Mutating an antibody Fv against a polymerase beta nucleotidyltransferase domain-containing protein

Target sequence: MNIDFSGTVSVFQKYHIKKASLFGSYARGEATVDSDVDVLIDPPERMTLFDLAGMKLDLEKILCKSVDVVTYNGLSPLLKKYILADQKVLYEKR

Starting Fv, with heavy (HC) and light (LC) chains each numbered sequentially: VH: EVQLQQSGAELVRAGSSVKMSCKASGYDFTSYNMNWVKQRPGQGLEWIGYINPSKGDTKYNEKFKGKTTLTVDKSSSTAYMQLRSLTSEDSAVYFCARPLTSDEDLILQYWGQGTTLTVSS VL: DIQMTQTTSSLSASLGDRVTISCRASQDIEEQLNWYQQKPDGTVSLLIYYADILESGVPSRFSGSGSGTDYSLTISNLEQEDIATYFCQQGSSLPATFGGGTKLEIK

Predicted starting complex, target first:
């Protein structure tokens, strides 16, 4: 089951995101009705926790799905490797 | 498409300085560090350092501290590398390279075509 | 600094061959190993990152493997365009360091 991600671009622009990628089951084409949407972001320099939470909620509203937002901060090399191997780019700031 | 266009070959005298450029296009220049890499003829590659175009912060390989100054011009999306007190050891091809991520990740995804520097005595 | 060693500096093979290029790190780099191709005209391209992930557009005949200190690049079904020098590079710690390169020629 595929969902349309084109509406997410305006959200990423609102929060000045440098790059956003889909990973996990939606990126692999293995998503079920209960699957969360996993999004990897490359945030602007001074993105607060309030900004992150707001963006998550905006994405959930557009996608009508639970969204997990991940950044590179604090990730182990192996976890980062799995995420990069799955990723499908949704948005890249020009 | 992402492109890194480097300045042309340089022939300079020992003891002088040289400044070479790397013009970026096809992406947001300030979002990614710009790396520089040295290749001496017939030899391997040495990482020189990188510069954060947004803040101007730099990180240098200890071997190149004092020899190299990295700068940027955000308005022209151009990174610069200056080499001072040139010797024959500085004769090499110099590459700029953009990483895969905006962090300090050292996965060099896009490379310029290289600038050949020849230092004459 | 982490030393990267490619013991084979030059290698000759025939079209269609399977070749393997080795790379050893002086300490565990936790698969933070990248492979680059430098064509005879001097252009450099990323082939593989994190030991075994192919960069976009890289042919599937290229593969990487390894863990800890020992890594390899394999080219199956060698083609004329694969004439190049291949470099490994660790991104585990600063400064980033490269192997000495392996020049591949088609005989």
């Amino acid at each position: 089951m595929n969902i349309d991600f084109s509406g997410t671009v305006s959200v990423f622009q609102k929060y000045h995101i440098k790059k956003a990628s889909l990973f996990g089951s939606y990126a692999r084409g293995e998503a079920t009705v209960d699957s969360d949407v996993d999004v990897l972001i490359d945030p602007p320099e001074r993105m607060t926790l309030f900004d992150l939470a707001g963006m998550k909620l905006d994405l959930e509203k557009i996608l009508c799905k639970s969204v997990d937002v991940v950044t590179y901060n604090g990730l182990s090399p192996l976890l980062k490797k799995y995420i990069l191997a799955d990723q499908k780019v949704l948005y890249e700031k020009r | 498409e992402v492109q890194l266009q480097q300045s042309g070959a340089e022939l300079v005298r020992a003891g002088s300085s040289v400044k070479m450029s790397c013009k970026a296009s096809g992406y947001d220049f300030t979002s990614y560090n710009m790396n520089w890499v040295k290749q001496r003829p017939g030899q391997g590659l040495e990482w020189i350092g990188y510069i954060n175009p947004s803040k101007g912060d730099t990180k240098y390989n200890e071997k190149f501290k004092g020899k190299t100054t990295l700068t940027v011009d955000k308005s022209s999306s151009t990174a610069y590398m200056q080499l001072r007190s040139l010797t024959s050891e500085d004769s090499a091809v110099y590459f700029c390279a953009r990483p895969l991520t905006s962090d300090e990740d050292l996965i060099l995804q896009y490379w310029g075509q290289g600038t050949t520097l020849t230092v004459s005595s | 600094d982490i030393q990267m060693t490619q013991t084979t500096s030059s290698l000759s093979a025939s079209l269609g061959d399977r070749v393997t290029i080795s790379c050893r790190a002086s300490q565990d780099i936790e698969e933070q190993l990248n492979w680059y191709q430098q064509k005879p005209d001097g252009t450099v391209s990323l082939l593989i990152y994190y030991a075994d992930i192919l960069e976009s557009g890289v042919p599937s005949r290229f593969s990487g493997s390894g863990s800890g200190t020992d890594y390899s690049l394999t080219i199956s079904n060698l083609e004329q365009e694969d004439i190049a020098t291949y470099f490994c590079q660790q991104g585990s710690s600063l400064p980033a360091t490269f192997g000495g390169g392996t020049k591949l020629e088609i005989k």

All structures here were modeled, so every effect on binding is a prediction and not a measurement.

Mutant 1. The model indicated that HC S31T strengthened the interface with the target. In CDR-H1, both serine and threonine packed against K18 on a target strand, while elsewhere HC D103 gained a salt bridge to target K80. Threonine keeps the hydroxyl and adds a methyl group, which may have fitted the lysine's aliphatic stem better, although the local contacts did not establish a cause. This mutant became the current lead.

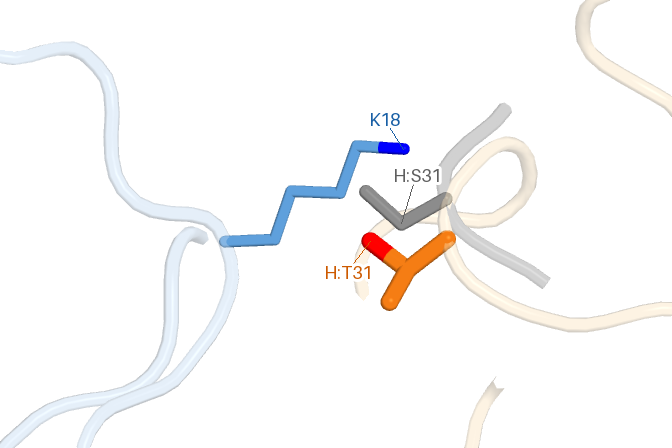
HC S31T beside target K18, with the old side chain in gray, the new one in orange and target residues in blue. Here and below, any dashes link polar atoms that lie close in one sampled model; a bond that most other predictions lack is treated as absent in the text.

Mutant 2. HC T31D pushed predicted binding sharply downward. Aspartate still packed on target K18 and added a salt bridge to target K93, but HC Y32 lost its hydrogen bond to target E92. A charged group is costly to strip of water, and the new ion pair may not have repaid that cost and the disturbance next door. T31 was retained.

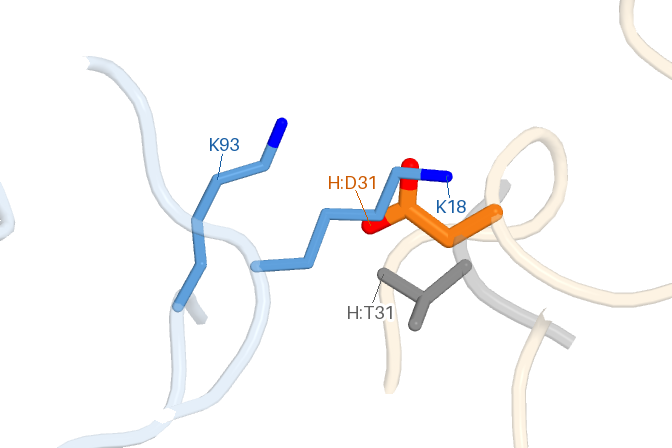
HC T31D with target K18 and K93.

Mutant 3. Given LC Y50A, the Fv was expected to fall far short of the current lead in binding. The CDR-L2 tyrosine had packed against target K81 and L84 and made a hydrogen bond involving the backbone with K81. With alanine, no reliable binding pose emerged. This suggested that the broad ring was an anchor on the helical face, for which a methyl group could not substitute. Y50 stayed.

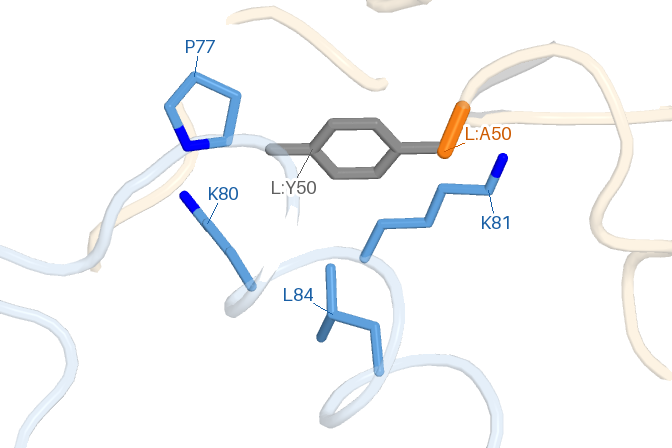
LC Y50A with target P77, K80, K81 and L84.

Mutant 4. Predicted binding strength for LC I53L was higher than for the current lead. Both isomers packed on target K81 and A85 from CDR-L2. Elsewhere, HC Y32 gained a hydrogen bond to target K19, and HC D105 gained packing and a salt bridge with target K80. Leucine branches farther from the backbone than isoleucine and may have let the Fv settle more comfortably against the helix. The mutation was carried forward alongside HC S31T.

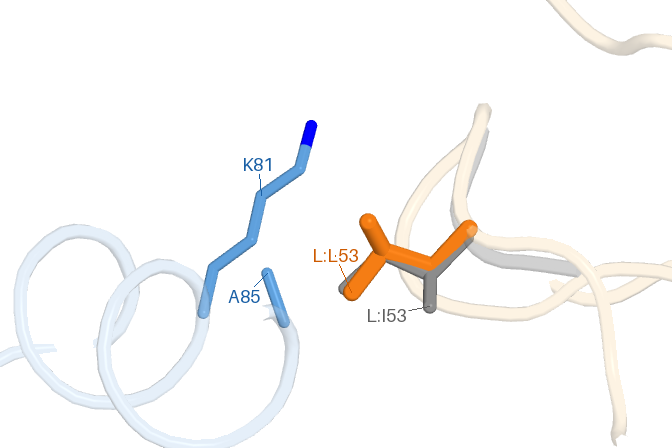
LC I53L with target K81 and A85.

Mutant 5. With LC E31F, predicted affinity improved. The CDR-L1 glutamate had formed a salt bridge with target K81, whereas phenylalanine packed against target P77, L78 and K81. HC D105 stopped packing on target K80 but kept its salt bridge. Proline, leucine and a lysine stem together offer a nonpolar surface, and covering it was probably worth more than the ion pair. The current lead now included F31.

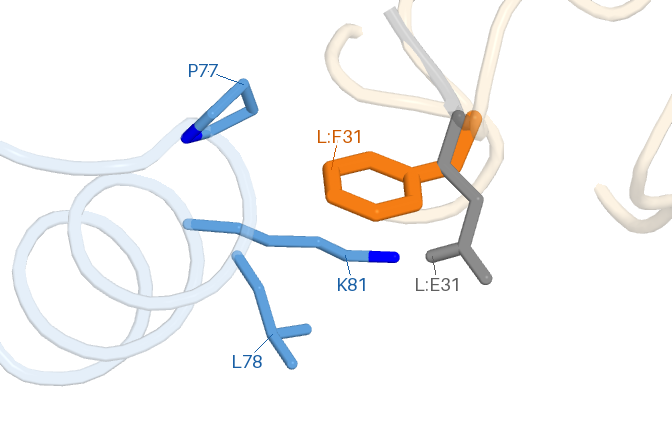
LC E31F with target P77, L78 and K81.

Mutant 6. According to the model, HC S54W left the interface about as strong as before. The CDR-H2 serine had hydrogen-bonded to E45 in a target loop, and tryptophan packed against that residue instead. The exchange appeared roughly even, perhaps because a charged loop residue offers a large ring little nonpolar surface. The current lead kept serine.

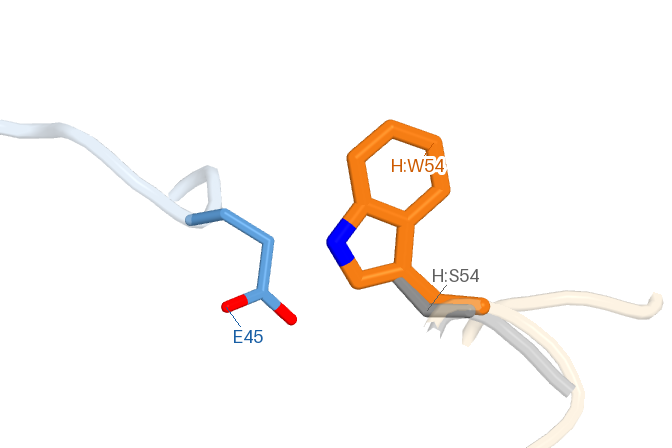
HC S54W with target E45.

Mutant 7. LC Y50D drove computed binding steeply down. Tyrosine had lain against target K80, K81 and L84, with its backbone-mediated hydrogen bond to K81, but the aspartate mutant could not be placed on the target with confidence. Nearby lysines might seem to invite an acid. Taken with the alanine result, however, this implied that the site needed the ring's packing surface, which charge could not replace. Y50 was again retained.

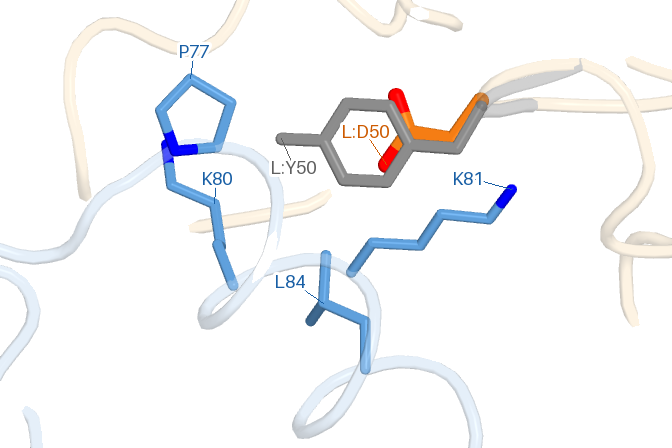
LC Y50D, laid onto the earlier design's pose, with target P77, K80, K81 and L84.

Mutant 8. With HC L100F, the Fv was expected to bind less well than the current lead. This CDR-H3 leucine had only grazed target K19. Phenylalanine reached target L84, but HC T101 lost its own packing there. LC E30 also replaced LC F31 against target P77, and HC K55 gained a salt bridge to target E45. The larger ring seemed to displace useful packing more than it added any, and the mutation was dropped.

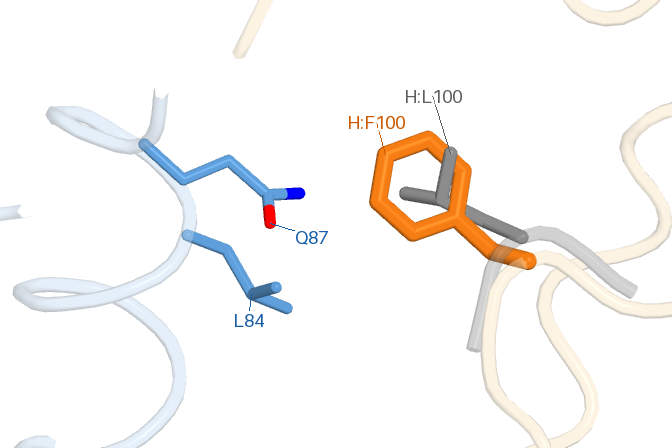
HC L100F with target L84 and Q87.

Mutant 9. Modeled binding for HC T101N was weaker than for the current lead. Threonine in CDR-H3 had packed on both Y72 and L84 of the target. Asparagine kept the Y72 packing and added a hydrogen bond there, but lost L84, and LC E30 again took the place of LC F31 at target P77. The more polar amide probably suited the gap between ring and leucine less well than compact, methyl-bearing threonine. T101 remained.

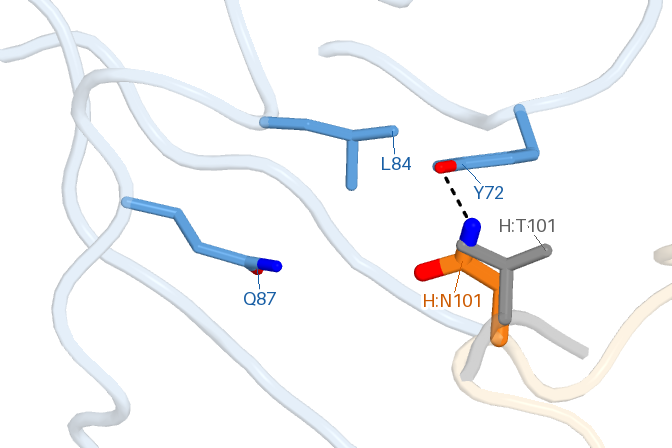
HC T101N with target Y72, L84 and Q87.

Mutant 10. For HC D103I, predicted affinity was severely compromised. Isoleucine preserved this CDR-H3 position's packing on target Y72 but could not keep the salt bridge to target K80. HC D105 lost its bridge to K80 too, and HC T101 left target L84. At target P77, LC E30 and LC Y50 made contact while LC F31 withdrew. The aspartate's charge therefore seemed to help position the whole loop, and it was kept.

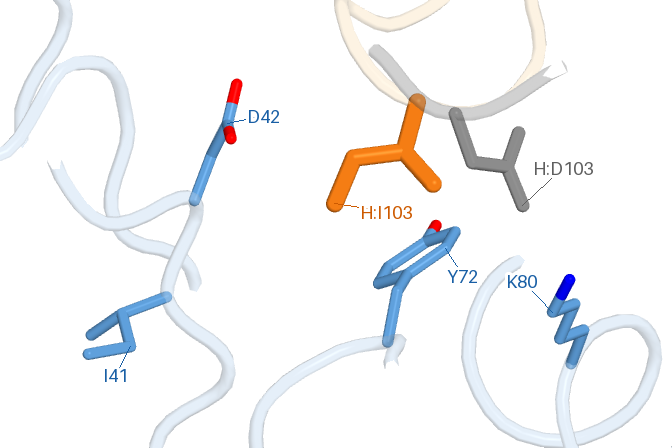
HC D103I with target I41, D42, Y72 and K80.

Mutant 11. The model suggested that LC Q32E weakened the interface. Glutamine and glutamate both packed on target P77 from CDR-L1, but in the mutant both the HC D105 salt bridge and the LC Y50 packing at target K80 disappeared. Because the two side chains are nearly the same shape, charge was the likely cause: a carboxylate against proline has no partner there and may have unsettled its neighbors. Q32 was retained.

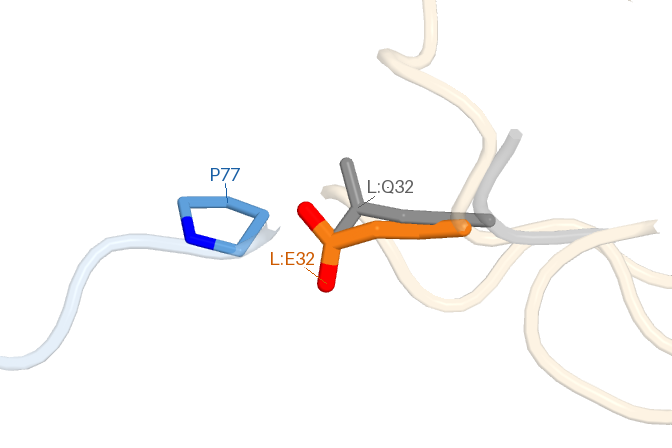
LC Q32E with target P77.

Mutant 12. HC G26H moved predicted binding in neither direction to any real extent. Glycine and histidine alike only brushed R94, the target's last residue. This CDR-H1 position apparently lay too far toward the rim for an added ring to matter. The current lead was unchanged.

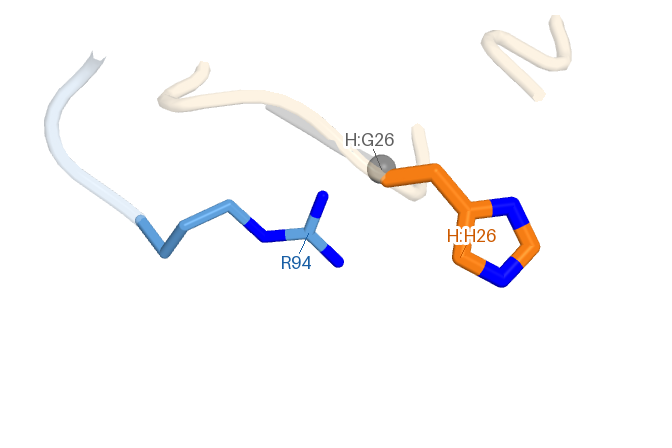
HC G26H with target R94.

Mutant 13. Given HC T101E, the Fv was expected to trail the current lead by a wide margin. Glutamate kept the packing on target L84, gave up target Y72, and gained a salt bridge to target K19 and a hydrogen bond to target Q87. LC E30 and LC Y49 picked up packing on target P77 and L84, respectively. However, target K80 lost its salt bridges to HC D103 and D105 and its packing with LC Y50. As with asparagine, new polar bonds did not appear to make up for threonine's fit between Y72 and L84, and the longer, charged side chain may also have pulled the loop away from K80. The mutation was discarded.

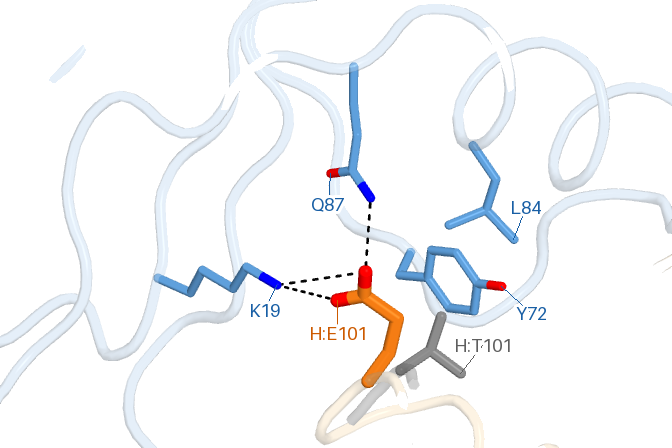
HC T101E with target K19, Y72, L84 and Q87.

Mutant 14. Predicted binding for HC T30E was about level with the current lead. The CDR-H1 threonine had made only glancing contact with target K18, and glutamate found no stable partner, presumably facing solvent. HC K55 gained a salt bridge to target E45 without evident benefit. T30 stayed.

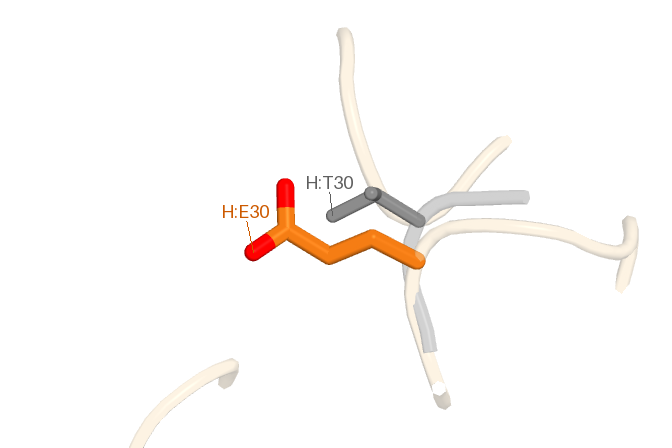
HC T30E, with no target residue close enough to be drawn.

Mutant 15. With HC G26M, computed affinity was essentially unaltered. Glycine's marginal contact with target R94 gave way to a methionine with no lasting contact. Like histidine, it suggested that this position contributed little, and it was not adopted.

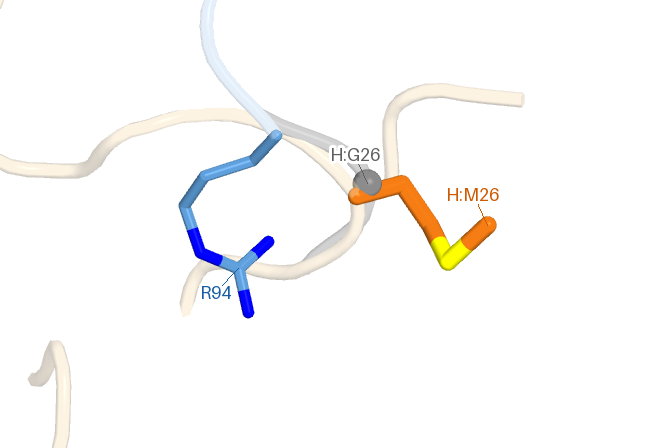
HC G26M with target R94.

The best design overall combined HC S31T, LC I53L and LC E31F. It was predicted to bind far better than the starting Fv, although confidence in its modeled interface was only moderate.

Final sequence: VH: EVQLQQSGAELVRAGSSVKMSCKASGYDFTTYNMNWVKQRPGQGLEWIGYINPSKGDTKYNEKFKGKTTLTVDKSSSTAYMQLRSLTSEDSAVYFCARPLTSDEDLILQYWGQGTTLTVSS VL: DIQMTQTTSSLSASLGDRVTISCRASQDIEFQLNWYQQKPDGTVSLLIYYADLLESGVPSRFSGSGSGTDYSLTISNLEQEDIATYFCQQGSSLPATFGGGTKLEIK

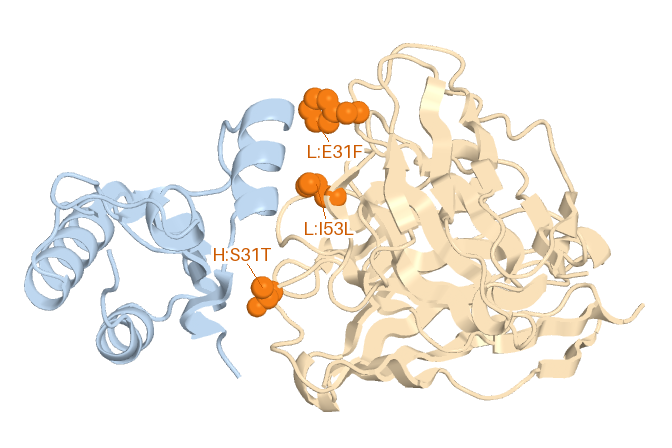
The whole final complex, with the target in pale blue, the Fv in pale orange and side chains that differ from the start as orange spheres.

The predictions favored a binder that covered the target's helical face from P77 to A85 with aromatic and aliphatic side chains: tyrosine at LC 50 across K80, K81 and L84, phenylalanine at LC 31 over P77, L78 and K81, and leucine at LC 53 against K81 and A85. They also favored acidic partners for target K80, above all HC D103, supported by HC D105. Compact threonines suited HC 101, between target Y72 and L84, and HC 31, against target K18, while neutral glutamine suited LC 32 beside target P77.

The changes to avoid, on these predictions, were removing the LC Y50 ring or the HC D103 charge, enlarging HC L100 to phenylalanine, making HC 101 more polar, and placing acids at HC 31 or LC 32. The mutations tried at HC 26, 30 and 54 made little difference. Despite the target's many lysines, a new salt bridge was no guarantee of better modeled binding when it came at the expense of existing contacts.